# Edits at the interface of a nanobody and a GYD domain-containing protein

Target, a GYD domain-containing protein from Nisaea sp.: MGVYILRAKWGPEAFKGVLANPADRRGPVEKLMAANKLTLRDMFYSPDRRETVMICEGHYDDVTAYTMIGFATGAFQDTTIENLISTEAMTAAMVSAQKRASAYSAPNEDEIDRILLEE

Starting nanobody, numbered sequentially along the chain: DVQLVESGGGLVQPGGSLRLSCAASGRTSSIYESGWFRQAPGKAREFVVAISSFGITLDAVSLEGRFTISRDNAKNTVYLQINSLRPEDTAVYYCASSKRLWLPFGYHPSQMDYWGQGTLVTVSS

Structure prediction before any mutation:
């Protein structure tokens, strides 16, 4: 389970559709995401970027499938996915990193750094 | 490609109901959305209701939920149920479909790839 921000670019034909039929599209988008096992947390438009911005929860595989279907069906012209982490999860990661950094100072900091940077 | 044939139009009284059908044939597996538009005399063709291949629907807010779309996949047919008919509902009703999913951005006539010939609905006064 994760949280993702999706940005989907509008094409010129999408703009014609929203002008011709002004409607709140949150509901339909929420249902479309639910069909892909995703929960829509919130939805915004970025008119300056000509994007729909969606924040959703679910598994990364399902987010990936959602964007693939959107691209293949022509619903989205270009889409980006960004994985987000909660403040609680980030705090846990900070504590873990602090503990590991302390362990690296005991024997030889240069040698340990060299090993870790090589992956 | 895809051919669409509407049926079910006719003369009805105000307050009545009518069900229109749109039978699709040809390469229908390429269709992601199907819907209905209408054109009253002297007016532009306007969106009524659509359904995606995933079963998700959107209707025109101005029509106040009186128009319902449904689909029978076995028959490749979509239906438009029109309830509480009013004289202003008199129009030629067109079935349309698209090879793209327009649900987040629809619906404008230029977004549709295939059109039926239309069926006339007349609501008498």
């Amino acid at each position: 389970m994760g949280v993702y921000i999706l940005r989907a670019k509008w094409g010129p034909e999408a703009f014609k559709g929203v002008l011709a039929n002004p409607a709140d599209r949150r509901g339909p988008v929420e249902k479309l995401m639910a069909a892909n096992k995703l929960t829509l947390r919130d939805m915004f438009y970025s008119p300056d970027r000509r994007e729909t911005v969606m924040i959703c929860e679910g598994h990364y595989d399902d987010v990936t499938a959602y964007t693939m279907i959107g691209f293949a069906t022509g619903a989205f012209q270009d889409t980006t996915i960004e994985n987000l982490i909660s403040t609680e999860a980030m705090t846990a990661a900070m504590v873990s990193a602090q503990k590991r950094a302390s362990a690296y100072s005991a024997p030889n900091e240069d040698e340990i750094d060299r090993i870790l940077l090589e992956e | 490609d895809v051919q669409l044939v509407e049926s079910g139009g006719g003369l009805v009284q105000p307050g009545g109901s009518l069900r229109l059908s749109c039978a699709a044939s040809g390469r229908t597996s390429s269709i992601y959305e199907s819907g209905w538009f209408r054109q009253a005399p002297g007016k532009a063709r306007e969106f009524v209701v659509a359904i995606s291949s995933f079963g998700i629907t959107l209707d025109a807010v101005s029509l106040e939920g009186r128009f319902t779309i449904s689909r029978d996949n076995a028959k490749n047919t979509v239906y438009l149920q029109i309830n509480s008919l009013r004289p202003e509902d008199t129009a030629v009703y067109y079935c349309a479909s698209s090879k793209r999913l327009w649900l987040p951005f629809g619906y404008h006539p230029s977004q549709m790839d295939y059109w039926g010939q239309g069926t006339l609905v007349t609501v008498s006064s």

Binding was never measured; every structure and outcome described here came from computational prediction.

## The flanks of the interface

In round 1, Tyr32Leu/Leu103Asn was computed to be unfavorable relative to the starting design. The binder's Tyr32, in CDR1, had rested against target Thr73, and its Leu103, in CDR3, against target Pro28. The variant could not be placed reliably on the target. A polar amide is a poor match for a proline ring, and leucine offers less surface than tyrosine, so either edit could have been responsible.

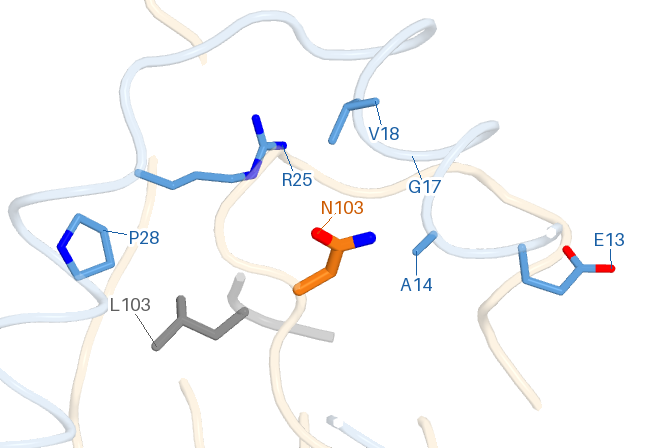
Leu103Asn near target Val18, Arg25 and Pro28, with the variant laid onto the earlier pose, the old side chain in gray, the new one in orange and target residues in blue. In every panel, a dashed line is a polar contact in that particular model; the discussion ignores those that don't recur across predictions.

Round 2 tested Tyr107Leu, which was computed to be unfavorable. This CDR3 tyrosine had only grazed target Gly17, Ala20, Asn21 and Arg25, yet its replacement left the binding pose uncertain. Such light contacts did not explain the result; the ring may have helped hold the loop in shape.

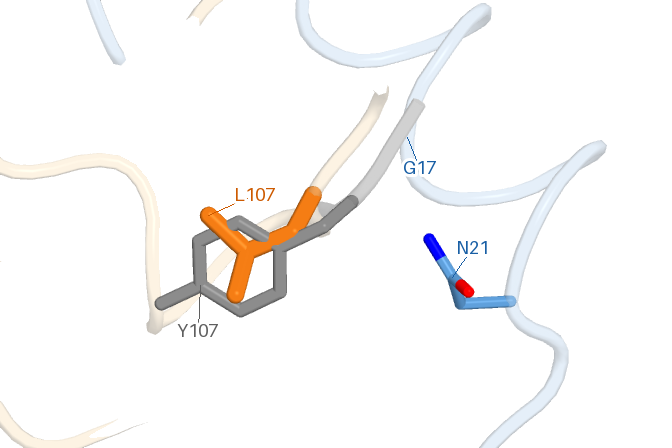
Tyr107Leu beside target Gly17 and Asn21.

Leu58Gln/His108Ser, in round 3, was computed to be favorable and became the running best. In CDR2, Leu58 had made only glancing contact with target Asn21, Arg25 and Pro28. Gln58 lay against Pro28 and formed a hydrogen bond with Arg25, a plausible benefit of a side chain that carries an amide at the end of a short hydrocarbon stem. In CDR3, Ser108 kept the histidine's contact with target Lys16 but gave up the one with Ala20. The binder's Leu103 also reached target Val29. The new hydrogen bond was the most visible gain, although neither edit was tested alone.

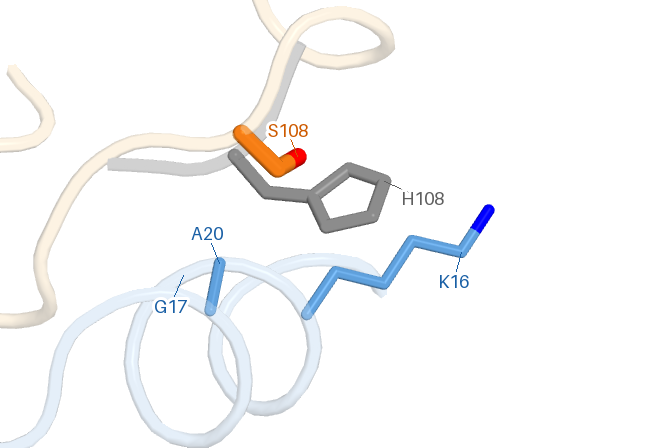
His108Ser next to target Lys16, Gly17 and Ala20.

For round 4, Tyr32Ser/Gln58Asn was computed to be unfavorable against the new running best. No dependable pose emerged. Serine removed the ring that had covered target Thr73, while asparagine kept the amide at binder position 58 on a shorter stem, perhaps too short to reach target Arg25 while lying on Pro28. The two effects could not be separated.

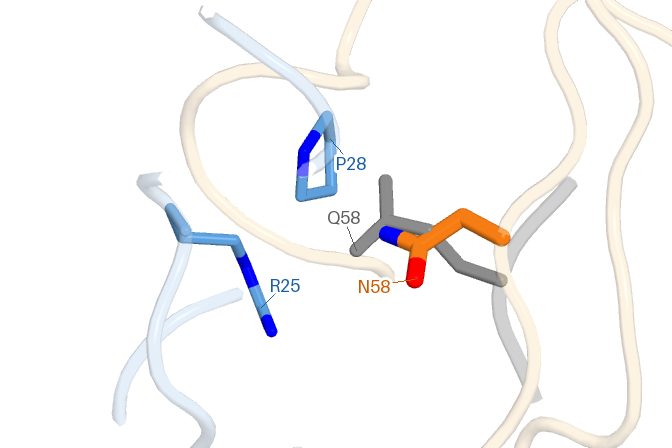
Gln58Asn near target Arg25 and Pro28.

## Aromatic side chains of the three loops

Round 5 introduced Trp102Asn/Phe105Val, and the pair was computed to be strongly unfavorable. Within CDR3, Trp102 had leaned on target Glu13. Phe105 had sat among target Trp10, Ala14, Ala75 and Phe76, while its backbone formed hydrogen bonds with the backbone of Val18 and with Arg25. With both rings gone, the model found no convincing placement for the nanobody. Lost packing surface was the likely cause, and the branching of valine close to the backbone may also have disturbed those hydrogen bonds.

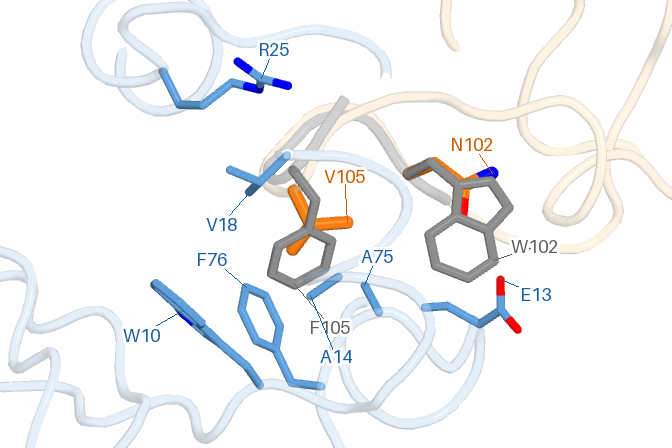
Trp102Asn/Phe105Val among target Trp10, Glu13, Ala14, Val18, Ala75 and Phe76.

Tyr32Thr/Tyr107Met followed in round 6 and was computed to be unfavorable by a wide margin. It removed the binder ring on target Thr73 and the ring that skimmed target Gly17, Ala20 and Asn21, leaving the complex poorly defined. Together with round 2, this suggested that a flexible hydrophobic chain could not stand in for Tyr107, though the edit at position 32 may have shared the cost.

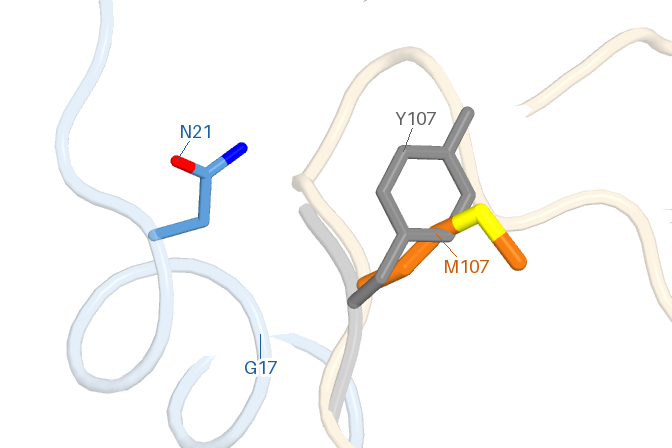
Tyr107Met beside target Gly17 and Asn21.

In round 7, the single edit Phe54Leu was computed to be unfavorable. This CDR2 phenylalanine had packed against target Leu32 and Ile69, and the leucine variant had no reliable pose. Since both side chains are hydrophobic, the patch appeared to need the reach or flat face of the ring as well.

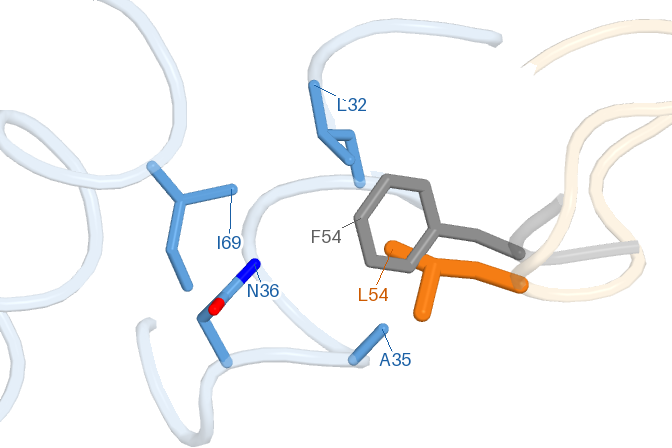
Phe54Leu facing target Leu32, Ala35, Asn36 and Ile69.

## The CDR3 tip and neighboring CDR2

Pro104Tyr was computed to be favorable in round 8 and was carried forward. At this CDR3 position, proline had touched target Ala75 and Phe76. Tyrosine kept those contacts, extended to target Val29 and Leu32, and formed a hydrogen bond with target Tyr66. The binder's Phe54 additionally met target Thr73. The gain probably came from filling a hydrophobic recess with a ring whose hydroxyl could find a polar partner.

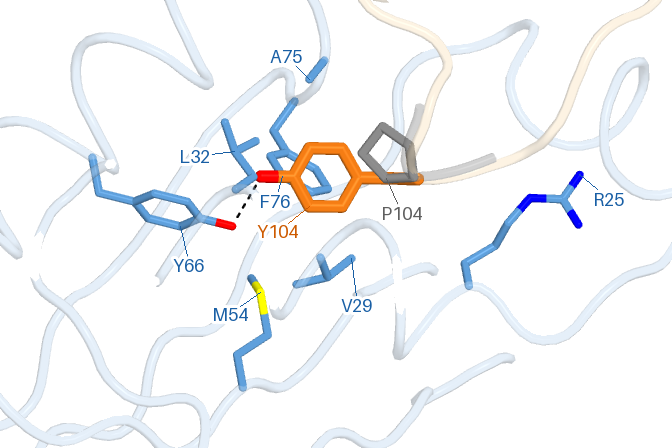
Pro104Tyr surrounded by target Val29, Leu32, Tyr66, Ala75 and Phe76.

The edit in round 9, Ser52Ala, was computed to be favorable and joined the running best. Neither serine nor alanine at this CDR2 position made a lasting contact with the target. Nearby, the binder's Phe54 gained target Ala35 and lost Ile69 and Thr73. That exchange did not clearly account for the improvement, which may have reflected a change in how the loop was seated.

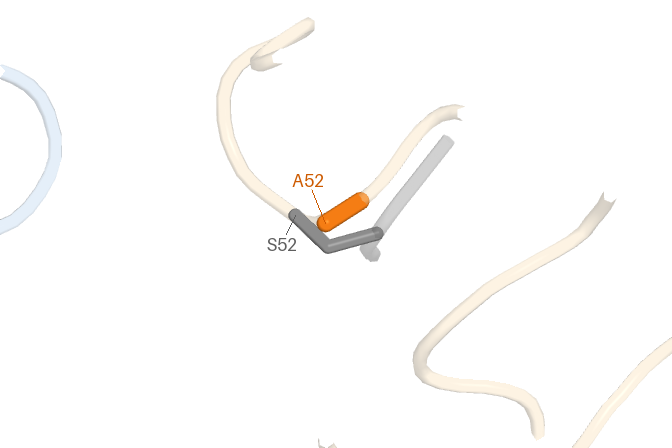
Ser52Ala, with no target residue close enough to be drawn.

Round 10 combined Arg100Ser/Phe105Tyr; this was computed to be favorable, and both edits were kept. In CDR3, Arg100 had formed a hydrogen bond with the backbone of target Gly74, whereas Ser100 only brushed target Thr73. Tyr105 preserved the packing on target Trp10 and Ala14 and the backbone hydrogen bonds to Val18 and Arg25. It traded contact with target Phe76 for contact with Ala75 and added a hydrogen bond to the Ala75 backbone. The hydroxyl thus seemed to supply a polar anchor without sacrificing the ring, but its share of the gain was not isolated.

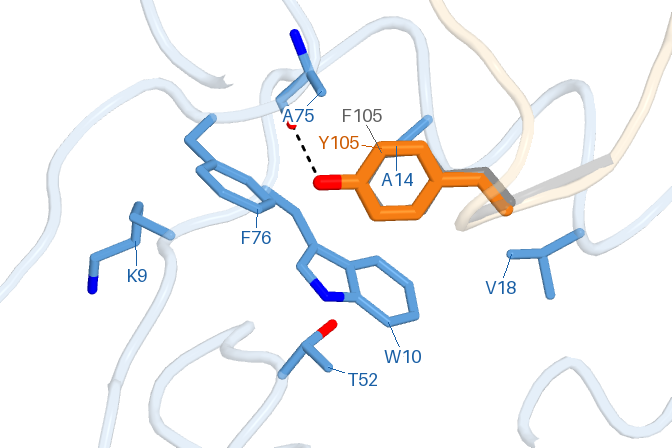
Phe105Tyr among target Trp10, Ala14, Val18, Ala75 and Phe76.

Gln58Asp/Tyr104Trp, the pair in round 11, was computed to be unfavorable. Asp58 formed a salt bridge with target Arg25 but no longer lay on Pro28. Trp104 retained the tyrosine's contacts, including a hydrogen bond to target Tyr66, and added packing on Tyr66 and Gly70.

The surrounding CDR3 contacts also changed. The binder's Leu101 lost its backbone hydrogen bond to target Thr73 and its contact with Ala75, while Ser100 picked up packing and a hydrogen bond at Thr73. The backbone hydrogen bond to target Arg25 passed from binder Tyr105 to Leu103. The larger indole may have displaced the loop, or the shorter acid may have fitted less well. In either case, a salt bridge and extra packing did not add up to a better design.

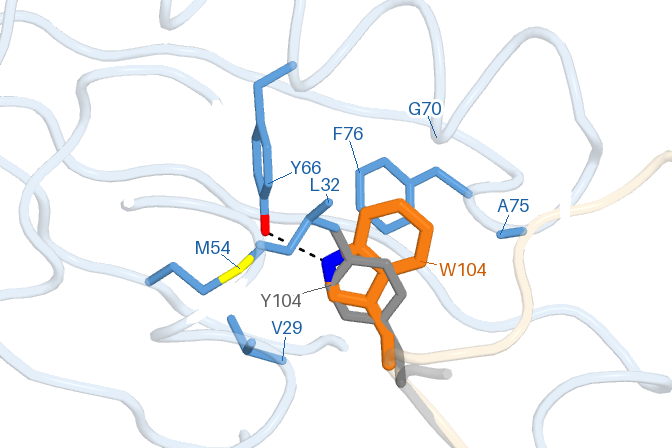
Tyr104Trp surrounded by target Val29, Leu32, Tyr66, Gly70, Ala75 and Phe76.

## CDR3 positions 103 to 107 and CDR2 position 54

In round 12, Phe54Asn/Tyr105Gln was computed to be markedly unfavorable. The binder's Phe54 had covered target Leu32 and Ala35, and Tyr105 had combined packing on target Trp10, Ala14 and Ala75 with hydrogen bonds. Once both rings became amides, the prediction no longer settled on a pose. Polar groups were presumably ill suited to covering these largely nonpolar patches.

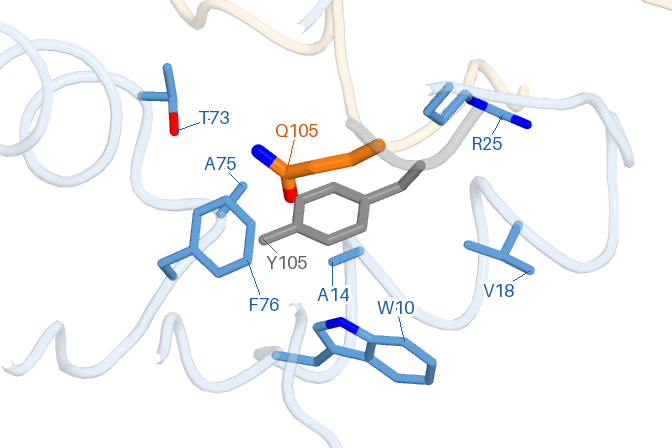
Tyr105Gln near target Trp10, Ala14, Val18 and Ala75.

A strongly unfavorable effect was computed for Leu103Ile/Tyr107Thr in round 13. The binder's Leu103 had fitted against target Pro28, Val29 and Leu32, while Tyr107 lightly touched target Gly17, Ala20, Asn21 and Arg25. The variant's position on the target was unresolved. Both new side chains branch next to the backbone and may have strained the loop. Because replacing Tyr107 alone had already been costly, the result said little about isoleucine itself.

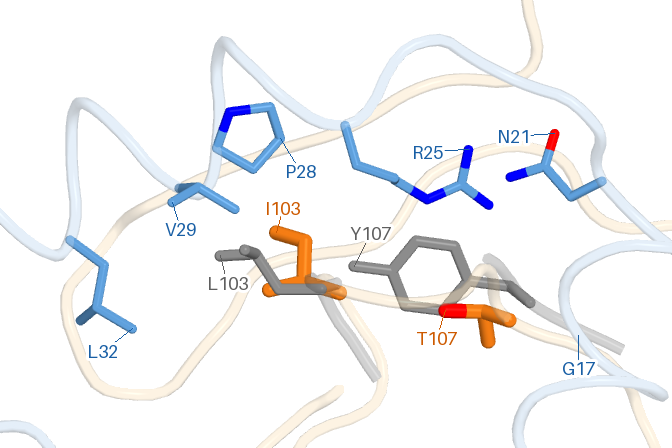
Leu103Ile/Tyr107Thr near target Gly17, Asn21, Arg25, Pro28, Val29 and Leu32.

Gly106Glu, made in round 14, was computed to be highly unfavorable. This CDR3 glycine had passed close to target Gly17, Asn21 and Arg25 with little contact. Glutamate might in principle have paired with the arginine, but no trustworthy pose was obtained. The site probably lacked room for the side chain, or the loop needed a backbone geometry that glycine adopts most easily.

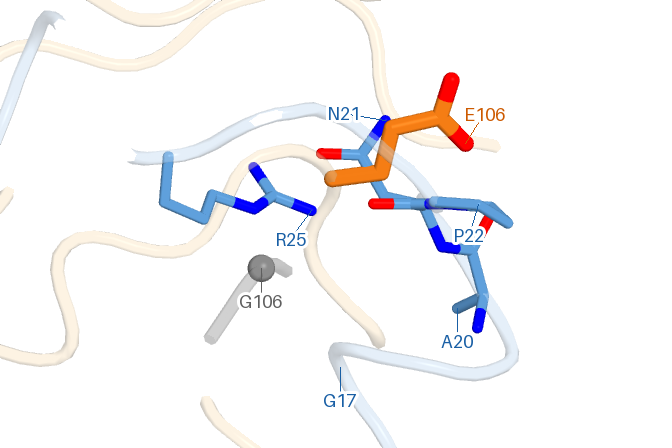
Gly106Glu near target Gly17, Asn21 and Arg25, with the variant laid onto the earlier pose.

Round 15 applied Tyr105Gln alone, and it was computed to be unfavorable. Gln105 still touched target Trp10 and Ala14 and packed on Val18, but it lost the contact with Ala75 and the hydrogen bonds to Val18, Arg25 and Ala75. New hydrogen bonds, from the binder's Gly106 backbone to target Arg25 and from its Ser110 to target Glu13, did not make up the difference. The rigid ring likely helped position the backbone. The milder penalty than in round 12 implied that Phe54Asn had added to the cost there.

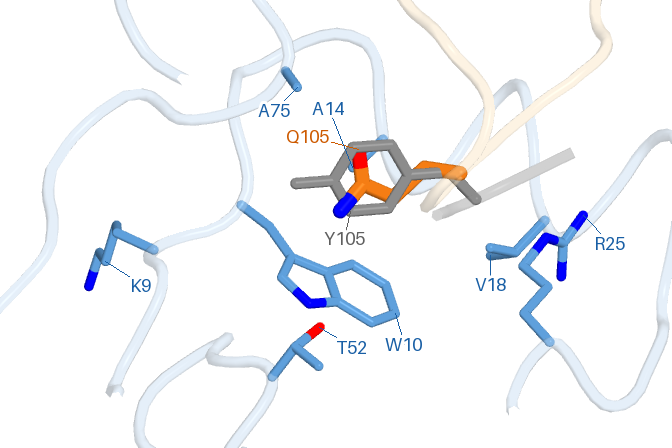
Tyr105Gln near target Trp10, Ala14, Val18, Arg25 and Ala75.

## The assembled interface

The overall best was the round 10 design, carrying Ser52Ala/Leu58Gln/Arg100Ser/Pro104Tyr/Phe105Tyr/His108Ser. It was computed to be far more favorable than the start, and its interface was predicted with confidence.

Final nanobody: DVQLVESGGGLVQPGGSLRLSCAASGRTSSIYESGWFRQAPGKAREFVVAIASFGITQDAVSLEGRFTISRDNAKNTVYLQINSLRPEDTAVYYCASSKSLWLYYGYSPSQMDYWGQGTLVTVSS

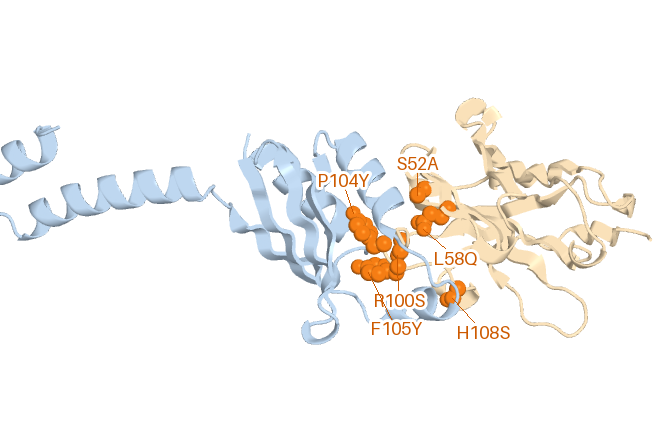
The whole final complex, with the target in pale blue, the binder in pale orange and the side chains that differ from the start as orange spheres.

## What the target wants from a binder

The predictions favored a CDR3 anchored by tyrosines at positions 104 and 105, each combining ring packing with a hydrogen bond. Tyr104 filled the recess formed by target Val29, Leu32, Ala75 and Phe76 and bonded to Tyr66. Tyr105 lay against target Trp10 and Ala14 and bonded to the Ala75 backbone. Backbone hydrogen bonds from binder Leu101 to target Thr73, and from Tyr105 to target Val18 and Arg25, completed this core.

Along the target helix bearing Pro28, Leu32 and Ala35, the favored design presented hydrophobic side chains: Phe54, where the ring mattered, together with Ile56 and Leu103. The binder's Gln58 supplied a polar partner for target Arg25. Small residues served at binder positions 52, 100 and 108, though only Ala52 was tested alone.

The predictions argued against leucine at binder positions 54 and 107, glutamine at 105 and glutamate at 106, so even the lightly contacting Gly106 and Tyr107 were best left intact. Replacing Tyr32, Trp102 or Leu103, shortening Gln58 and enlarging Tyr104 were also disfavored, but only in paired edits, which made those cautions less certain.